# Side-chain swaps in a nanobody against acylphosphatase

The target was acylphosphatase: MTVRVLVSGFVQGVGFRHFIKSNAQSLNIKGWVKNLPDGKVEAMLHGDEEKIEHLIAICKKGPFLSEVEDMRVEKIKSAEAFEKFEIIHS

The starting nanobody (VHH), numbered sequentially: QVQLVESGGGLVQAGGSLRLSCAASGITISDYALAWYRQDPGKQRALVARISSFGFERYDDSVKGRFTISRDNAKNTVHLQMNSLKPEDTAVYYCNAKQYLYGDNYWGQGTQVTVSS

Predicted complex (target, then binder):
Amino acid sequence: MTVRVLVSGFVQGVGFRHFIKSNAQSLNIKGWVKNLPDGKVEAMLHGDEEKIEHLIAICKKGPFLSEVEDMRVEKIKSAEAFEKFEIIHS
Amino acid sequence: QVQLVESGGGLVQAGGSLRLSCAASGITISDYALAWYRQDPGKQRALVARISSFGFERYDDSVKGRFTISRDNAKNTVHLQMNSLKPEDTAVYYCNAKQYLYGDNYWGQGTQVTVSS
């Protein structure tokens, strides 16, 4: 299963991308996470559906200094293979 | 105390419709995957329909196009709209709420659905 997640709020500059990466790796979820120019965080999550649901619940709470105001989740129909979870730097 | 309370079951003629409802208390369903299962006598519970915490739906092939699962996070309820009912749909239907983060897995008491030919 693959989903795209868009996180809004006080989510940049607070360790959010590293928080997502660490939790994704422990759940064997592949994909990526990046900061967007508009201040949001975007992630692509590939893995087991229940583990993805778990990661999304963790992201709603976020790391200590963050404040998540909104999350949008879109199911992606893609054959794209992901071998690791990485932070994308712009 | 977590409770899931099903309602809306009963006797209906083939081709008819029922709407099952499940009211949750003691949890906030927005954090849960919600499902309806059925149980036939002497068998294990089987998935009928599931809606994820982010709104994605799955259906057993036998009910696709006839049944619709929905959630109302504001009212803390989940529903199963059952259309074009067949005698084969006769079973006890159970509401289920599951959250992988805590391992929580809650069940309702079940509601009987009986479809007469």

All structures and binding effects here are model predictions, so experiments might show something different.

## Variant 1: S53K, F56V, R58K

These swaps added a positive charge to the binder's CDR2, removed an aromatic ring and exchanged arginine for lysine. The starting design had no reliable placement on the target, so its residues had no assignable contacts. The combination was predicted to be deleterious, and its own placement was uncertain too.

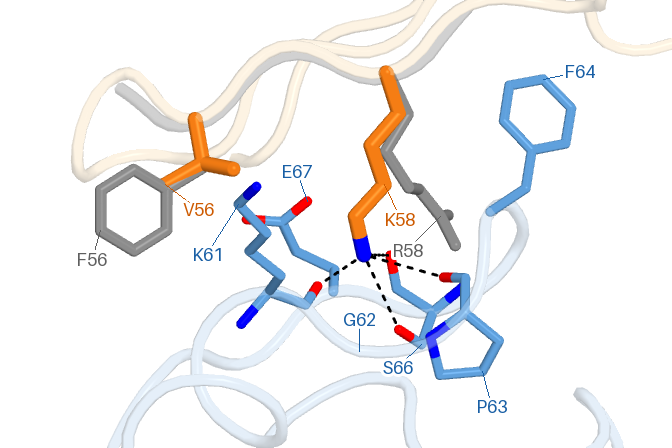
R58K and F56V near target K61, F64 and E67, with the old binder overlaid on the new pose (old side chains gray, new orange, target blue). Dashes in these pictures mark polar contacts in a single prediction; the text goes by what most predictions agree on, which may be fewer bonds.

## Variant 2: R50M, R58K, Y100S

Both CDR2 arginines were replaced, and Y100 in CDR3 shrank to serine. Against the start, the prediction was deleterious, with no dependable contacts to explain it.

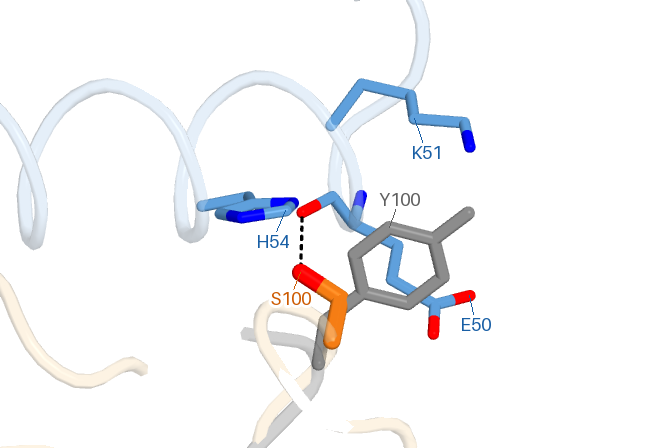
Y100S beside target E50, K51 and H54.

## Variant 3: F56M, L101E

Flexible methionine replaced a CDR2 ring, while a CDR3 leucine became acidic. The pair was predicted to be deleterious and left the binding mode unresolved.

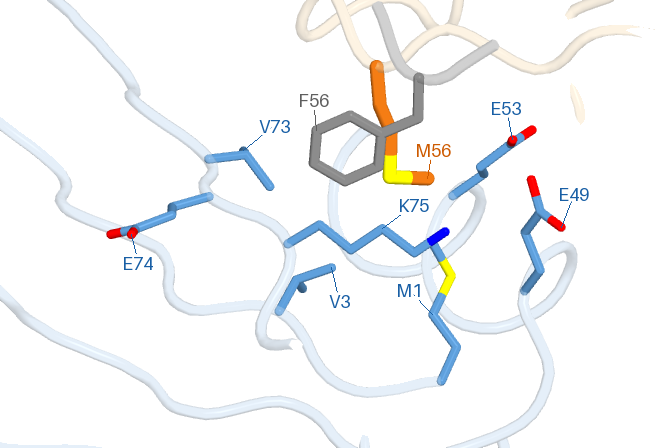
F56M with target M1, V73 and K75.

## Variant 4: K98H, L101T

Within CDR3, lysine became a mostly uncharged histidine and leucine a smaller, polar threonine. The computed effect was deleterious, again without a trustworthy structure to interpret.

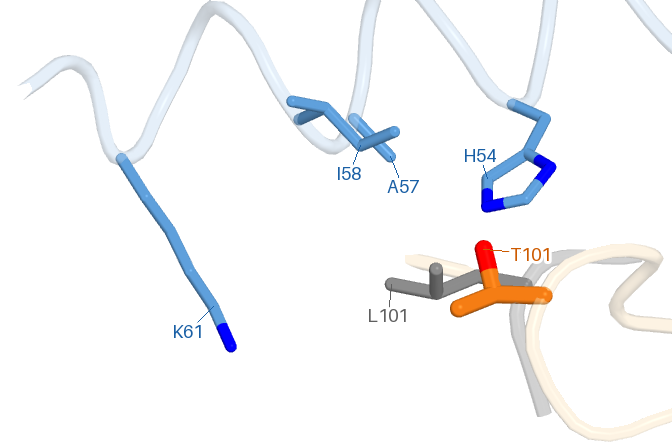
L101T near target A57, I58 and K61.

## Variant 5: R50E, S52Y

In CDR2, one swap reversed a charge and the other added a bulky ring. Together they were predicted to be deleterious, and neither residue could be located reliably on the target.

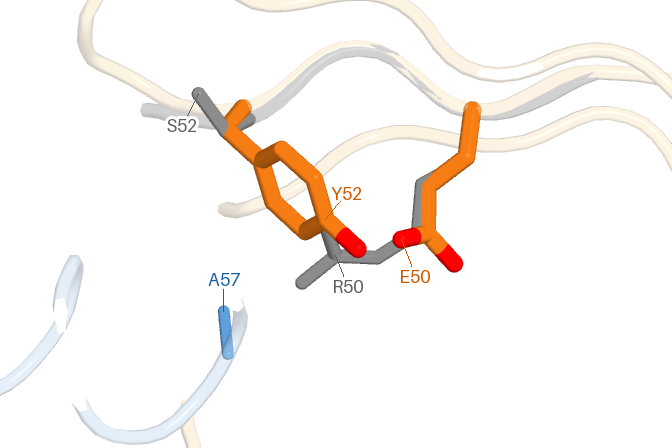
S52Y and R50E with target A57, the old binder overlaid on the new pose.

## Variant 6: S30Y, F54K, Y100S

CDR1 gained an aromatic residue, while CDR2 and CDR3 each lost one. This came out as deleterious in the prediction, with no clear interface to show why.

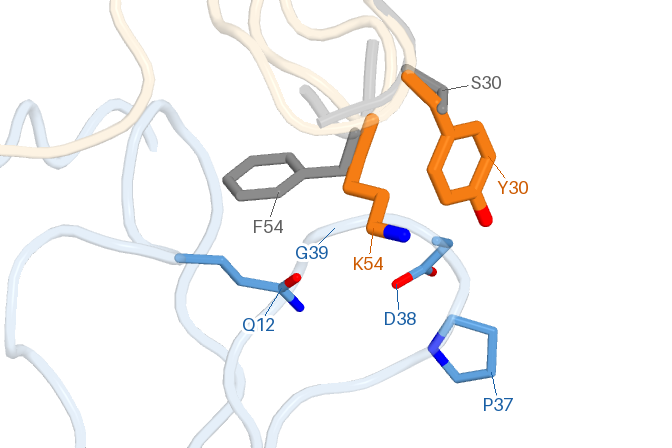
F54K and S30Y near target Q12, P37 and D38, the old binder overlaid on the new pose.

## Variant 7: R50K, S52Q, F56L, L101S

Three CDR2 side chains changed shape without changing charge, and CDR3 traded leucine for serine. The set was predicted to be deleterious, and the docking stayed ambiguous.

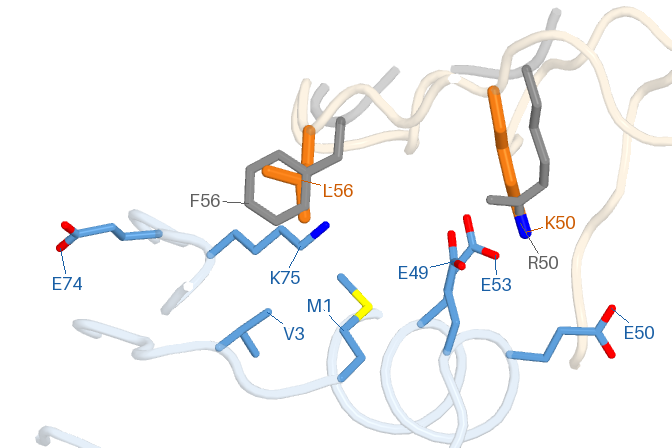
F56L and R50K with target M1, E49, E53 and K75.

## Variant 8: R50H, S53R

These swaps effectively moved a CDR2 arginine three positions along, leaving histidine behind. The modelled effect was deleterious, with no credible contacts to suggest a cause.

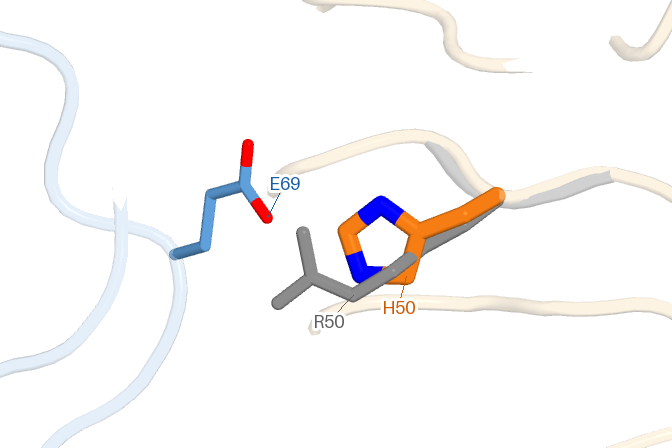
R50H near target E69, the old binder overlaid on the new pose.

## Variant 9: D31E, F56D

An acidic CDR1 side chain grew longer, and a CDR2 phenylalanine became aspartate. Predicted to be deleterious and still not firmly placed, this variant left the start as the running best.

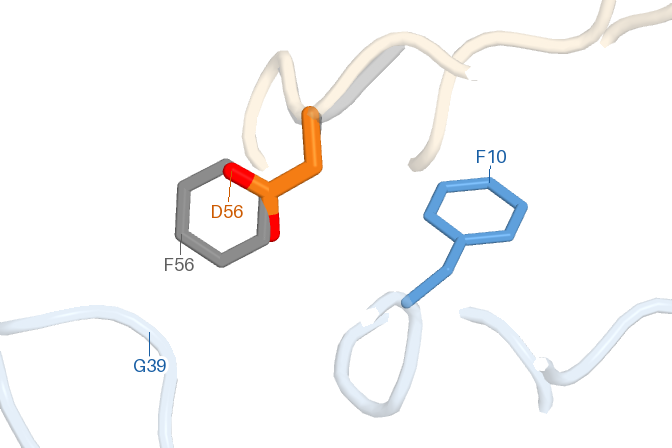
F56D with target F10 and G39, the old binder overlaid on the new pose.

## Variant 10: T28D, Y100M

T28 in CDR1 became aspartate and Y100 in CDR3 became methionine, neither having had assignable contacts. The pair was predicted to be beneficial and became the running best.

The binder now had a defined pose, with its M100 resting against target E50 and E53, while D28 made no consistent contact. Methionine may fit along the carbon stems of those helical glutamates more easily than a rigid ring, though neither swap was tested alone.

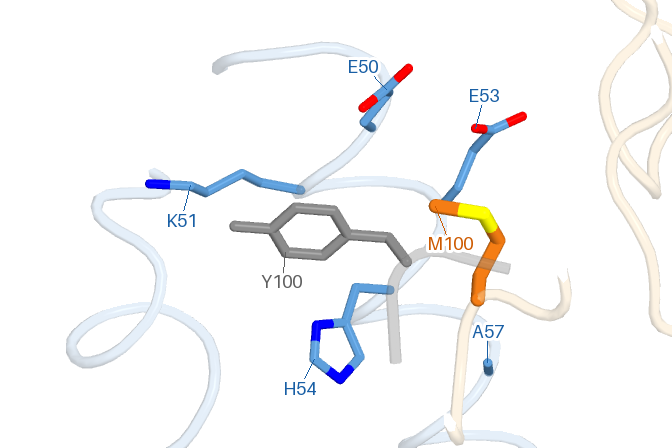
Y100M among target E50, E53 and H54.

## Variant 11: R50Y, S53G, F54H, Y102D

Before these swaps, binder R50 formed salt bridges with target E49 and E53, and binder S53 grazed target E53. Binder F54 lay against target E53, I56 and V73, and Y102 in CDR3 hydrogen-bonded to target K61.

Replacing all four was predicted to be strongly deleterious, and the defined pose was lost. Removing a positive charge beside two glutamates and making a hydrophobic contact more polar were both plausible causes.

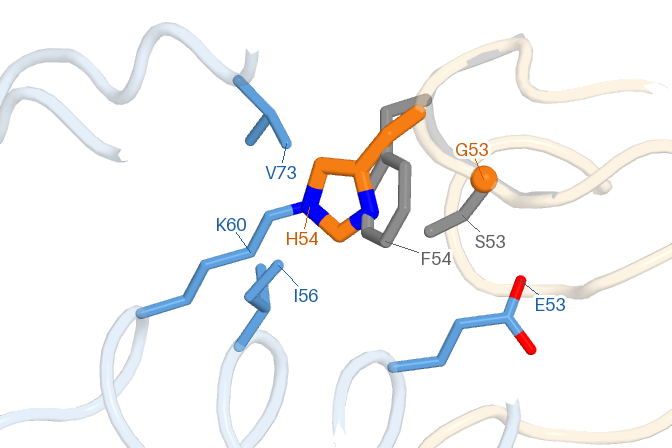
F54H and S53G overlaid on the earlier pose, with target E53, I56 and V73.

## Variant 12: F54V, K98Q, L101Y, Y102F

This variant shortened binder F54, which covered target I56 and V73, and altered three CDR3 residues. Of those, K98 had brushed target E50, L101 had nestled against target A57, I58 and K61, and Y102 had hydrogen-bonded to K61.

The prediction was strongly deleterious, with no reliable placement remaining. Valine may have been too short and tyrosine too bulky for their respective patches, but the lost charge and hydroxyl could also have mattered.

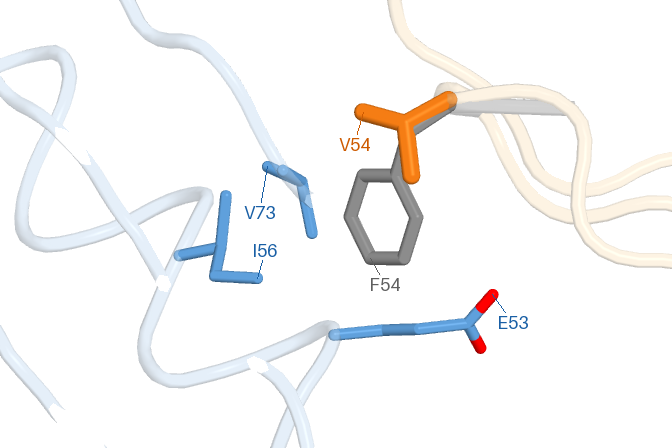
F54V overlaid on the earlier pose, with target E53, I56 and V73.

## Variant 13: F54M, D104N

Methionine replaced binder F54, which touched target E53, I56 and V73, and asparagine replaced D104, a CDR3 residue with no stable partner. The result was predicted to be neutral, so variant 10 remained the running best.

Binder M54 kept the same three neighbours, suggesting that this patch did not require a ring, and N104 found no lasting contact. Binder S53 gained a backbone hydrogen bond to target E53, while binder S52 stopped packing against it.

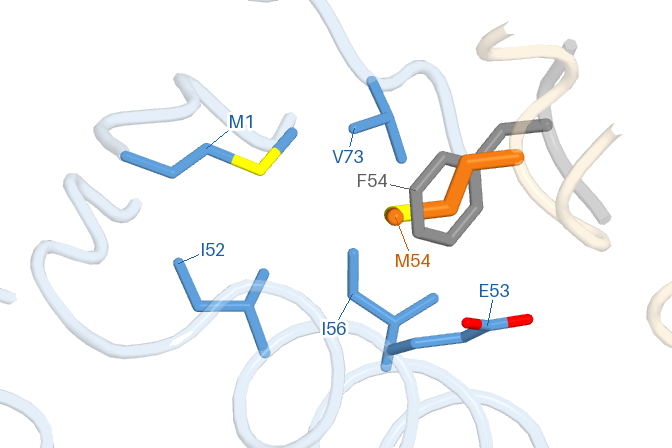
F54M with target I52, E53, I56 and V73.

## Variant 14: S53W, F54I

Binder S53, in light contact with target E53, became tryptophan, and neighbouring F54, over target I56 and V73, became isoleucine. A deleterious effect was predicted, and the pose became uncertain. Tryptophan may have crowded the target helix, or branched isoleucine may have fitted the patch poorly.

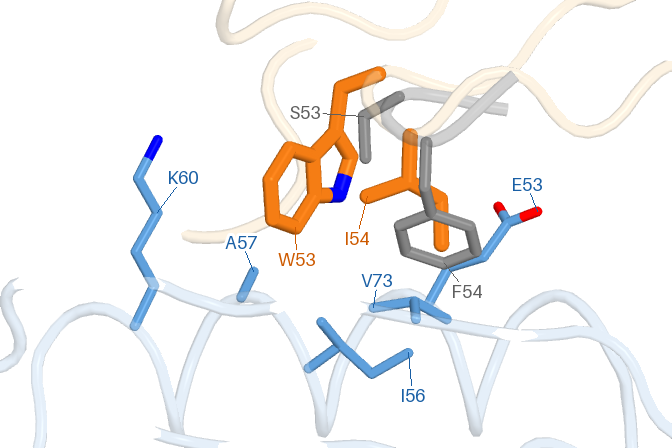
F54I and S53W near target E53, I56, K60 and V73.

## Variant 15: S52G, S53T, F54M, D104N

The swaps of variant 13 returned alongside changes to binder S52, which leaned on target E53, and binder S53, which only skimmed it. This set was predicted to be beneficial, and all four swaps were carried forward.

Binder G52 now touched target E53 only lightly, and T53 made a backbone hydrogen bond to it. Binder M54 added target I52 to its neighbours, N104 still lacked a steady partner, and binder F56 lost contact with target E74.

Since F54M with D104N had been neutral, the gain appeared to need S52G, S53T or both. The hydrogen bond had also appeared in that neutral variant, so a likelier explanation was a reshaped loop that seated methionine deeper.

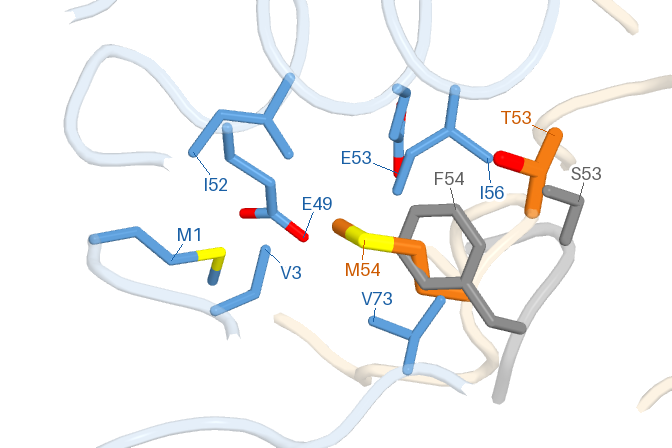
F54M and S53T with target I52, E53, I56 and V73.

## Variant 16: T53D, Y102L

Both replaced binder residues made hydrogen bonds: T53 a backbone one to target E53, and Y102 one to target K61. Swapping them was predicted to be strongly deleterious, and the binder no longer settled into a clear position. Aspartate was probably repelled by target E53, and leucine had no hydrogen-bonding side chain, but the two effects could not be separated.

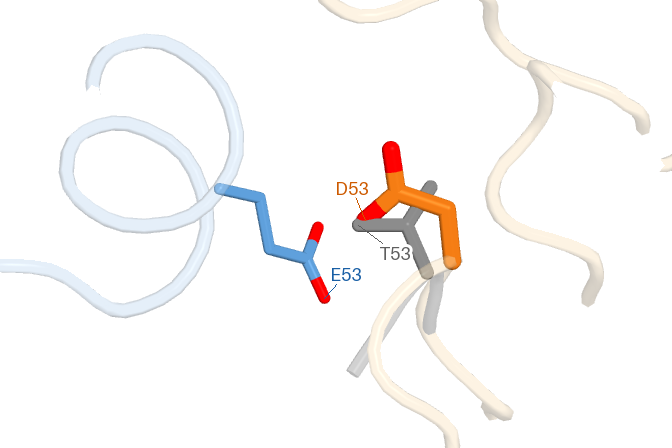
T53D beside target E53.

## Variant 17: Y32F, E57P, Q99D

Starting from variant 15, CDR1 lost a hydroxyl, CDR2 traded glutamate for proline, and CDR3 gained an acid. None of the old residues touched the target consistently. The trio was predicted to be beneficial and was kept.

The new residues made no steady contacts either. Elsewhere, binder M100 picked up packing against target E50, as seen in variant 10, while binder T53 lost its backbone hydrogen bond. Proline might have stiffened CDR2, but the contacts did not clearly explain the gain.

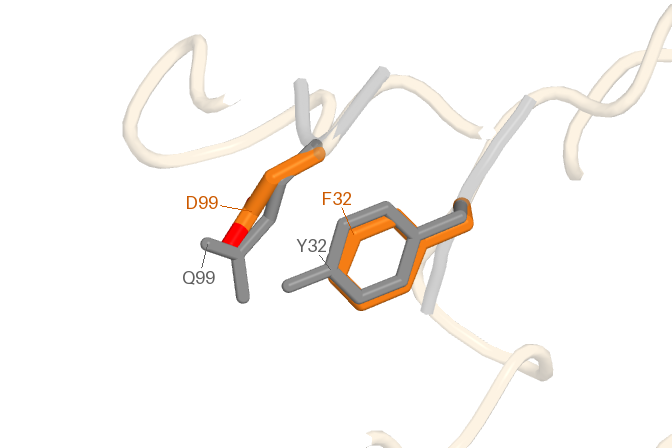
Y32F and Q99D, with no target residue close enough to draw.

## The final design and what the target favors

Variant 17 was the overall best: QVQLVESGGGLVQAGGSLRLSCAASGIDISDFALAWYRQDPGKQRALVARIGTMGFPRYDDSVKGRFTISRDNAKNTVHLQMNSLKPEDTAVYYCNAKDMLYGNNYWGQGTQVTVSS

It carried T28D, Y32F, S52G, S53T, F54M, E57P, Q99D, Y100M and D104N. Together these were predicted to be strongly beneficial relative to the start, although the modelled interface was only moderately certain.

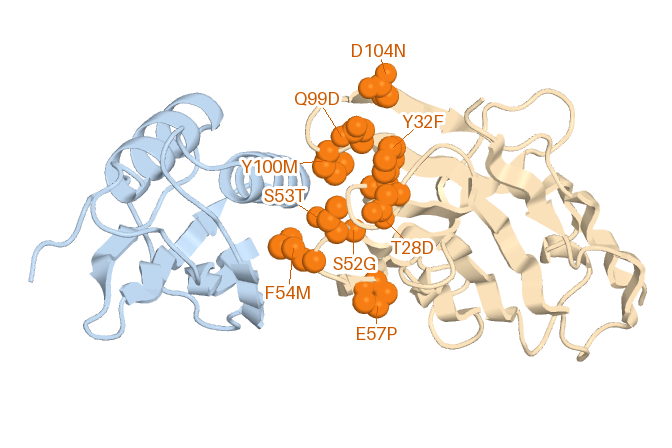
The final complex, with the target pale blue, the binder pale orange and side chains changed from the start as orange spheres.

The predictions favor positive side chains facing the target's acidic helix. In the final model, binder R50 formed salt bridges with target E49 and E53, binder R58 with target E49, and binder K98 with target E50.

Around those charges, they favor well-fitted hydrophobic groups. Binder position 54 suited methionine or phenylalanine, with M54 covering target V3, I52, E53, I56 and V73. Binder F56 lay on target M1, V73 and K75, and binder L101 on target A57, I58 and K61. The binder's flexible M100 ran along target E50 and E53 and made a backbone hydrogen bond to target H54.

For the binder, the predictions also favor small, uncharged residues at 52 and 53. They argue against bulk or acid at 53, short or polar residues at 54, and replacing R50, F56, L101 or Y102. Every variant combined several swaps, so each of these single-position preferences remains an inference.